User: The target is a DUF3048 domain-containing protein from an unclassified Cellulomonas.

Target sequence: MVGGTPAGAVNITMSGYSQPSWTWDGGSGTWLRSEGGTPAVVRSGARLAATNVVVLRVTLVDTGTRDPAGNPVPETVLTGSGEALVATGGKTVKGTWTKGAKPEVLKLTGTDGQPVSLAPGNTWVEMVPTNGSVTAG

Starting nanobody: QVQLVESGGGLVQAGGSLRLSCVVSGSIFDNYVMGWYRQAPGKQRELVAAILSGGWTDYVDSVKGRFTISKDNAKKTVYLQMNSLKPEDTADYFCNLRSYYDPRNQVWGQGTQVTVSS

This is the structural model for those sequences.
């Protein structure tokens, strides 16, 4: 279990209008981001890319904040624990995340209880509410 | 205290099926991983399948497509449905309950034997 599962893509559906996806590019050793099927680019025109993609399943809480129409605007809870999926090196690893108060860092643990390692490079974090979806394949 | 009791092991012909059950007694904390592990004679104990409290599942490659882990929260029970069994699946099978927060905070069952004859 510790080596992860080969995957060409990670597809995410968040609550709302965000549907990011990440496609593995073996040539660059990075995941390339798309939004709703449209390739994402940085200002230079290069593809938005990450060596590692970390997906955190997170809880939303109602803080009393409302939008102009009066609907609740919940906040993401990033202290505690939840489910995680880590995309690195063309593979995905399922596990859990934990984070305490600052300055404690985010910890990623596989389903086998062992630490999950990230490859050297940049890491993109996707925070997905528990009512959203994450698939890899 | 939390205790895990496995059942459902036995002798089965290759190609057959078994369903293992792991009943949890006591209070289960909210964020947990439950897993089935197995240990064949002379080998290290290995994870076979895991289910997270939020419902995600994970499997070792050798059982993907043949084994299914599931849970019934009302019965405090985790199942391992084992189909298309092979002689190499012969092992003691153990249930494990582990905290998201501290992996050292875990509980093991006493195991159930599965023997697959050819």
């Amino acid at each position: 279990m510790v080596g992860g599962t080969p995957a060409g893509a990670v597809n995410i559906t968040m609550s709302g209008y965000s549907q990011p996806s990440w496609t593995w590019d073996g040539g660059s050793g990075t995941w390339l981001r798309s939004e709703g099927g449209t390739p994402a680019v940085v200002r230079s025109g290069a593809r938005l890319a990450a060596t590692n993609v970390v997906v955190l399943r997170v809880t939303l809480v109602d803080t009393g904040t409302r939008d102009p129409a009066g609907n609740p605007v919940p906040e993401t809870v990033l202290t505690g624990s939840g489910e995680a999926l880590v995309a690195t090196g063309g593979k995905t690893v399922k596990g859990t995340w934990t984070k305490g108060a600052k300055p404690e860092v985010l910890k990623l643990t596989g389903t086998d209880g062992q630490p999950v390692s990230l490859a050297p490079g940049n890491t993109w974090v996707e925070m997905v509410p528990t009512n959203g979806s994450v698939t890899a394949g | 205290q939390v205790q895990l009791v496995e059942s459902g092991g036995g002798l089965v012909q290759a190609g057959g099926s078994l369903r293992l059950s792991c009943v949890v007694s006591g209070s289960i904390f909210d964020n947990y991983v439950m897993g089935w592990y197995r240990q064949a004679p002379g080998k290290q104990r290995e994870l076979v399948a895991a289910i997270l409290s939020g419902g995600w599942t994970d499997y070792v490659d050798s059982v993907k497509g043949r084994f299914t882990i599931s849970k019934d929260n009302a019965k405090k029970t985790v199942y391992l449905q084992m189909n298309s069994l092979k002689p190499e699946d012969t092992a003691d099978y153990f249930c494990n309950l582990r905290s998201y927060y501290d992996p050292r905070n875990q509980v093991w069952g006493q195991g159930t034997q599965v023997t697959v004859s050819s």

Expert: All the structures and binding effects discussed here are computed predictions, and nothing is measured.

User: Numbering sequentially along each chain, what does L52I in the nanobody's CDR2 do?

Expert: Predicted affinity decreases. Leu52 rests against the target's Glu83, while isoleucine also reaches Gly95, Thr96 and Thr111. Elsewhere, the binder's Leu47 loses touch with Thr111. Branching closer to the backbone may fit less comfortably here, despite the wider contact. The starting design remains the baseline.

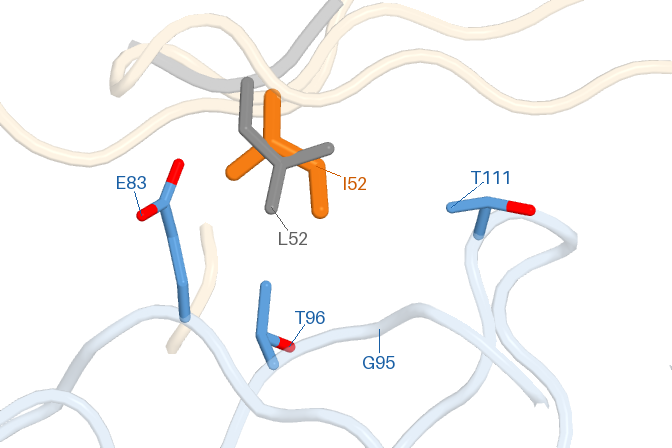
L52I is shown with the old side chain in gray, the new one in orange, and target residues Glu83, Gly95, Thr96 and Thr111 in blue. Here and below, any dashes link polar atoms that lie close in one sampled model; a bond that most other predictions lack is treated as absent in the text.

User: What about Y100F with Y101L, in CDR3?

Expert: Predicted affinity is essentially unchanged, so neither is kept. Phe100 preserves the tyrosine's contacts with the target's Ser81, Gly82 and Thr96 and adds Glu83. Tyr101 lies against target Thr98, whereas leucine only grazes that area. The binder's Arg98 also loses its hydrogen bond to target Gly110. Neither tyrosine hydroxyl appears essential in this setting.

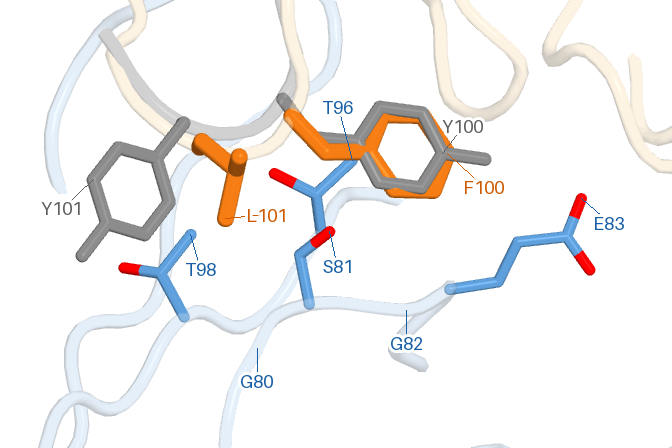
Y100F and Y101L are shown with target Gly80, Ser81, Gly82, Glu83, Thr96 and Thr98.

User: And N31D, in CDR1?

Expert: This candidate is predicted to bind about as tightly as the baseline, which stays. Asn31 hydrogen-bonds to the target's Ser81, and so does aspartate. They are similar in size and both can accept a hydrogen bond, which probably explains the tolerance.

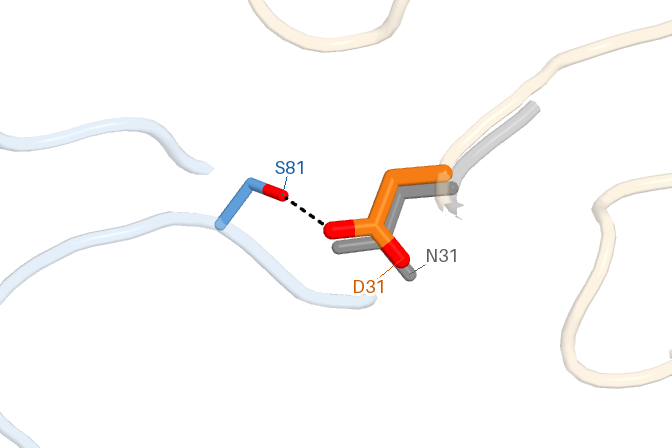
N31D is shown beside target Ser81.

User: What happens with R98S, in CDR3?

Expert: It is predicted to destabilize the complex severely. Arg98 hydrogen-bonds to the backbone of the target's Gly110 and Thr111 and lies against Gly113. With serine, the nanobody has no reliably modelled placement. Serine is presumably too short to replace arginine's donors at that loop.

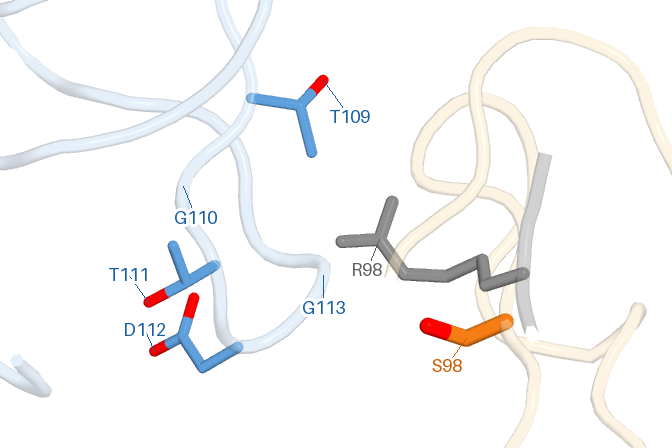
R98S is shown with the target stretch from Thr109 to Gly113.

User: How does W56G in CDR2 fare together with Y100A?

Expert: Predicted affinity falls sharply. Trp56 spreads over the target's Arg57, Glu83, Ala84, Leu85, Lys94 and Val134, all in strands, and Tyr100 covers Ser81, Gly82 and Thr96. Without both rings, no dependable binding arrangement emerges. Lost surface coverage is a likely cause, but the two mutations' shares can't be separated.

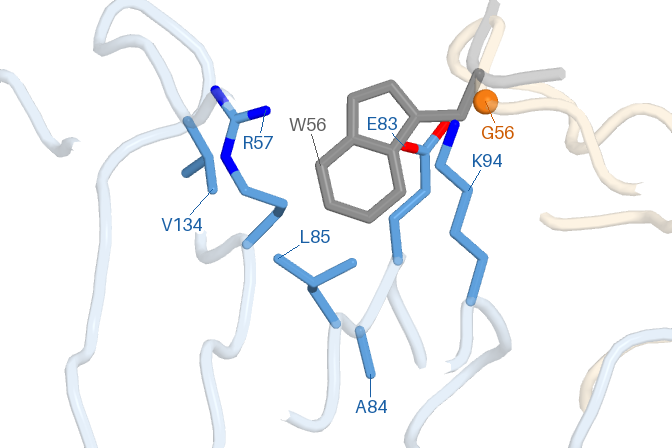
W56G is shown with target Arg57, Glu83, Ala84, Leu85, Lys94 and Val134.

User: What does R98A do?

Expert: It is expected to hurt, though less than serine. Alanine makes no lasting contact with the target, so Arg98's bonds to the Gly110 and Thr111 backbone disappear. Both replacements suggest that a long hydrogen-bond donor matters here. The contacts don't explain why alanine is milder.

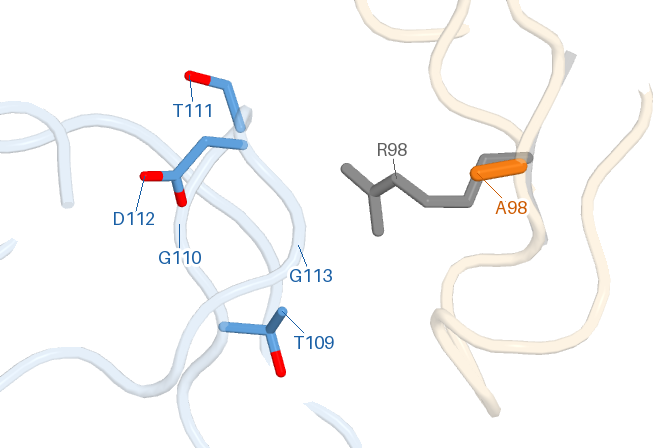
R98A is shown alongside target residues Thr109 through Gly113.

User: Suppose N31Y is combined with Y100F?

Expert: That candidate is predicted to bind much more weakly. Asn31 normally bonds to the target's Ser81, which Tyr100 also touches, and the new model is too uncertain to assign contacts. Phe100 is tolerated alongside Leu101, so crowding by Tyr31 is a reasonable suspicion, but N31Y is not tested alone.

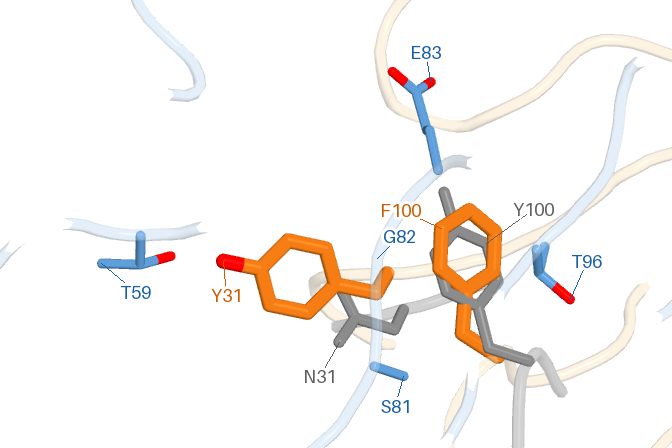
N31Y and Y100F are shown with target Thr59, Ser81, Gly82, Glu83 and Thr96.

User: What about M34V in CDR1 with Y101Q?

Expert: Predicted affinity increases, and this becomes the baseline. Neither methionine nor valine at 34 makes steady contact with the target. Gln101 gives up tyrosine's contact against target Thr98 and only brushes Gly80, Ser81 and Thr98. These contacts don't explain the gain, and neither mutation can be credited alone.

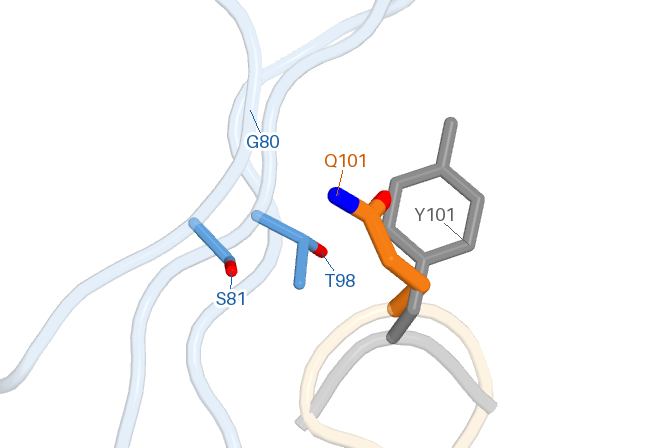
Y101Q is shown near target Gly80, Ser81 and Thr98.

User: And A50L in CDR2 with P103L in CDR3?

Expert: The pair is expected to hurt badly, and is dropped. In the baseline, Ala50 sits against the target's Thr111 and Pro103 against Thr109, but the candidate has no trustworthy docked position. Leucine might overfill the space at 50, or losing proline might loosen CDR3, or both.

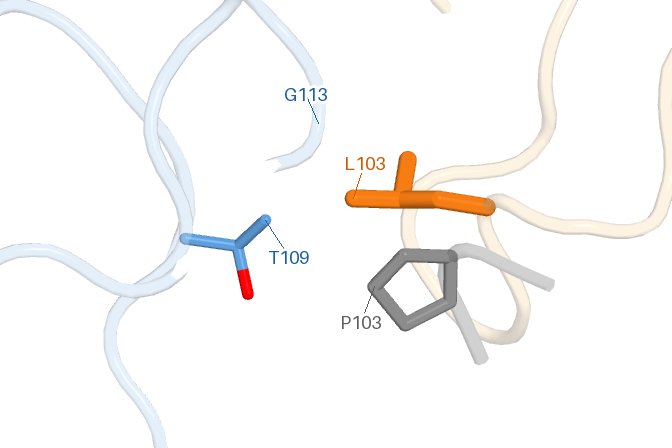
P103L is shown with target Thr109 and Gly113.

User: What does Y59W do, in CDR2?

Expert: It is predicted to stabilize the complex, and is carried forward. Tyr59 only skims the target's Met1, while tryptophan settles against it and forms a backbone-to-backbone hydrogen bond with Val2. The binder's Asp58 gains bonds to the backbone of both residues and rests against Val2. The larger ring may hold the target's N-terminus in place, outweighing the contacts lost between binder Ala50 and target Thr111 and between binder Arg98 and target Gly113.

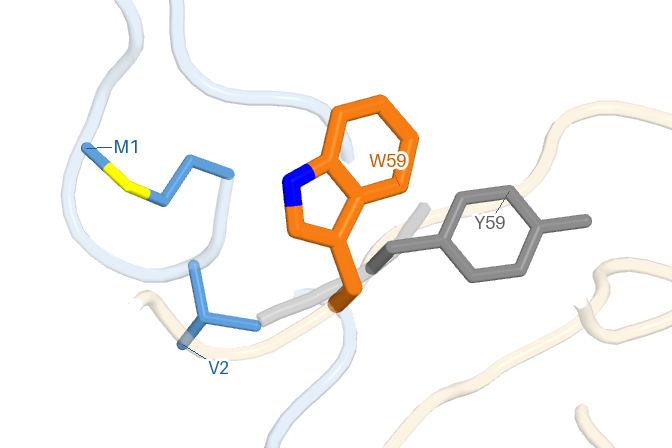
Y59W is shown with target Met1 and Val2.

User: How about W56M with Y100Q?

Expert: Predicted affinity drops steeply, and the nanobody docks differently. Met56 keeps none of tryptophan's steady contacts with the target's strands. Gln100 leaves Ser81, Gly82 and Thr96, and instead makes a backbone hydrogen bond to target Ser18. Flexible side chains seem poor substitutes for this pair of rings, although their separate effects are unknown.

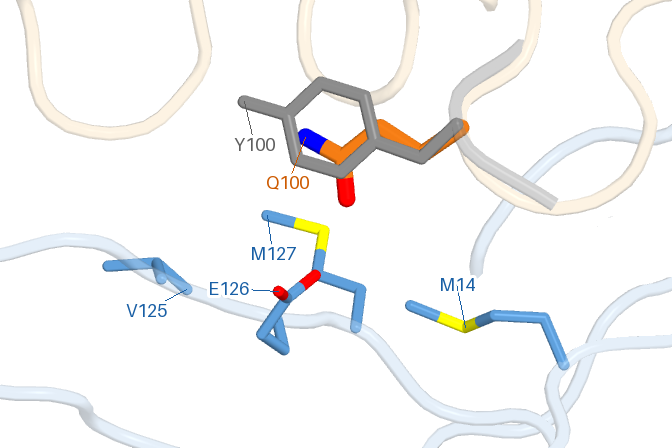
Y100Q is shown with target Met14, Val125, Glu126 and Met127, with the baseline binder overlaid on the candidate's pose.

User: What happens with W59V?

Expert: It is predicted to bind far more weakly. Valine loses tryptophan's hold on the target's Met1 and Val2, and the binder's Asp58 loses its bonds to their backbone. Binder Ala50, Arg98 and Gln101 gain contact with target Thr111, Gly113 and Thr98, respectively, without making up for it. Of the three side chains tried at 59, only tryptophan seems large enough to secure the terminus.

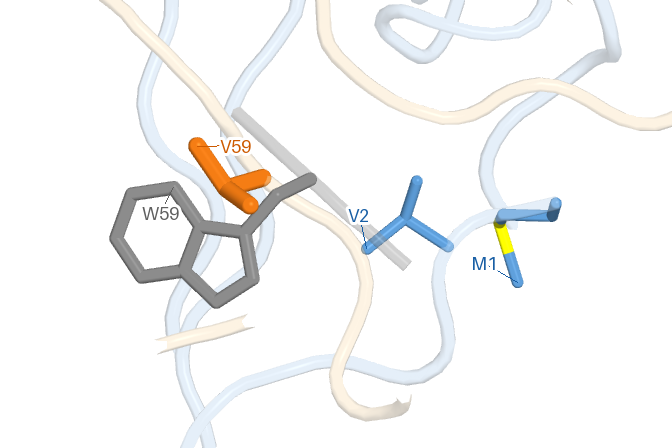
W59V is shown next to target Met1 and Val2.

User: And W56Y by itself?

Expert: Predicted affinity decreases, so Trp56 stays. Tyrosine still touches the target's Glu83 and Lys94 and makes a backbone hydrogen bond to Glu83, but it lets go of Arg57, Ala84 and Leu85. The binder's Gln101 picks up contact with target Thr98. This single mutation suggests that the patch needs the breadth of tryptophan's double ring.

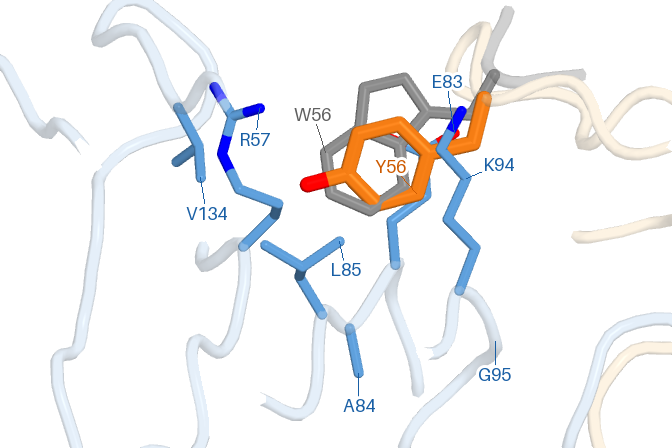
W56Y is shown with target Arg57, Glu83, Ala84, Leu85, Lys94, Gly95 and Val134.

User: What does L52N do?

Expert: It is expected to hurt greatly. In this baseline Leu52 lies against the target's Glu83 and Thr96, and with asparagine the complex can't be modelled with confidence. Burying a polar amide where leucine fits may be costly. Since isoleucine also lowers predicted affinity, shape probably matters along with hydrophobicity.

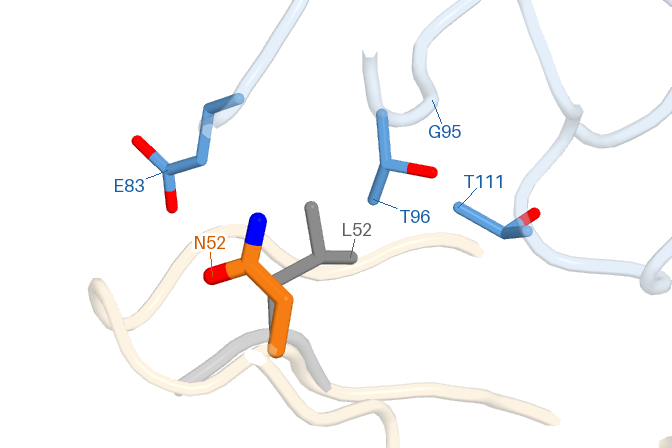
L52N is shown with target Glu83, Gly95, Thr96 and Thr111, with the candidate overlaid on the baseline's pose.

User: What about L52K together with D58Y, both in CDR2?

Expert: They are predicted to destabilize the complex strongly, leaving no credible arrangement. Lysine puts a charge where Leu52 meets the target's Glu83 and Thr96. Tyrosine removes the compact Asp58, which hydrogen-bonds to target Thr111 and the Met1 and Val2 backbone. Either change could be responsible, and any attraction between lysine and Glu83 does not rescue the pair.

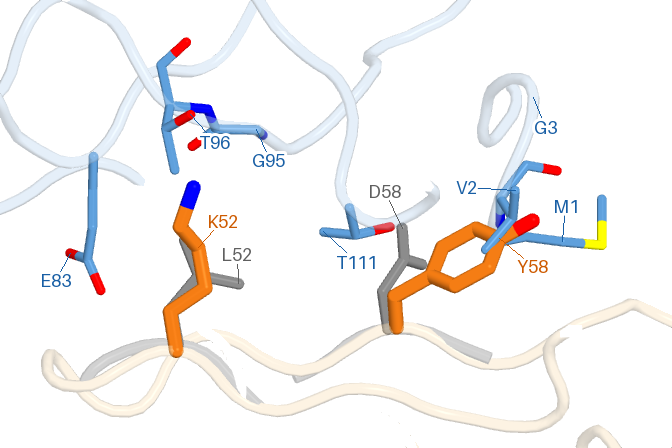
L52K and D58Y are shown with target Met1, Val2, Gly3, Glu83, Gly95, Thr96 and Thr111, with the candidate placed on the baseline's pose.

User: And G54A, in CDR2?

Expert: This candidate is predicted to bind more tightly and becomes the baseline. Gly54 only just reaches the target's Glu83, while alanine rests against it and restores a backbone hydrogen bond seen in the starting design. Binder Tyr100 now bonds to Glu83 too, and binder Ala50 and Trp56 regain contact with target Thr111 and Val134, respectively. The methyl group may steady the loop as well as add contact.

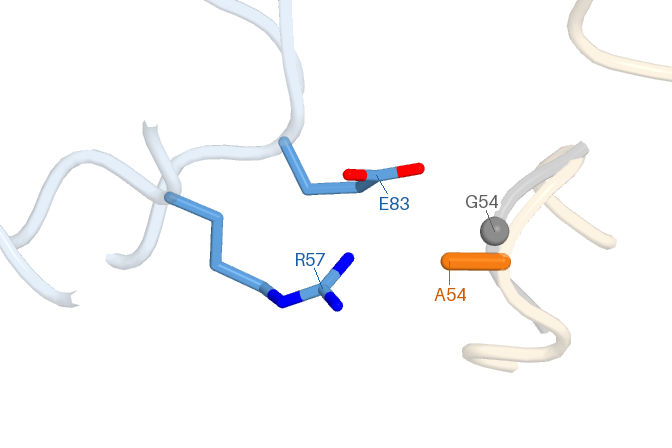
G54A is shown with target Arg57 and Glu83.

User: Which design is best overall?

Expert: The one carrying M34V, G54A, Y59W and Y101Q. It is predicted to bind far more tightly than the starting nanobody, with a confidently modelled interface.

Final sequence: QVQLVESGGGLVQAGGSLRLSCVVSGSIFDNYVVGWYRQAPGKQRELVAAILSAGWTDWVDSVKGRFTISKDNAKKTVYLQMNSLKPEDTADYFCNLRSYQDPRNQVWGQGTQVTVSS

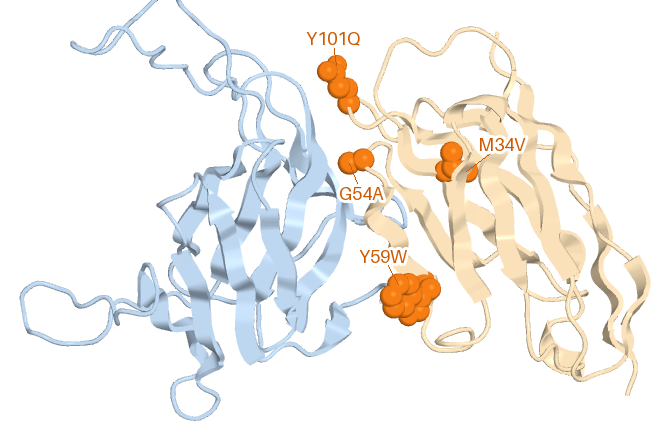
The whole final complex is shown with the target in pale blue, the binder in pale orange, and side chains that differ from the start as orange spheres.

User: What does this target want from a binder?

Expert: The predictions favor a CDR2 that fits closely against the strands around the target's Glu83 and Lys94. That means a broad tryptophan at binder position 56, leucine at 52 and alanine at 54, with Thr57 making a backbone hydrogen bond to Lys94. They also favor tryptophan at 59 and aspartate at 58 to hold the target's Met1 and Val2.

In CDR3, they favor a long donor, Arg98, for the backbone of the target's Gly110 and Thr111. An aromatic ring at 100 appears to suit target Ser81, Gly82 and Thr96, though that evidence comes from paired mutations. Binder position 101 seems permissive, and 31 accepts asparagine or aspartate.

The predictions argue against shrinking binder residues 56, 59 or 98, and against isoleucine or asparagine at 52. Bulk at 31, 50 or 58, lysine at 52 and loss of Pro103 also look risky, but each is seen only alongside another mutation.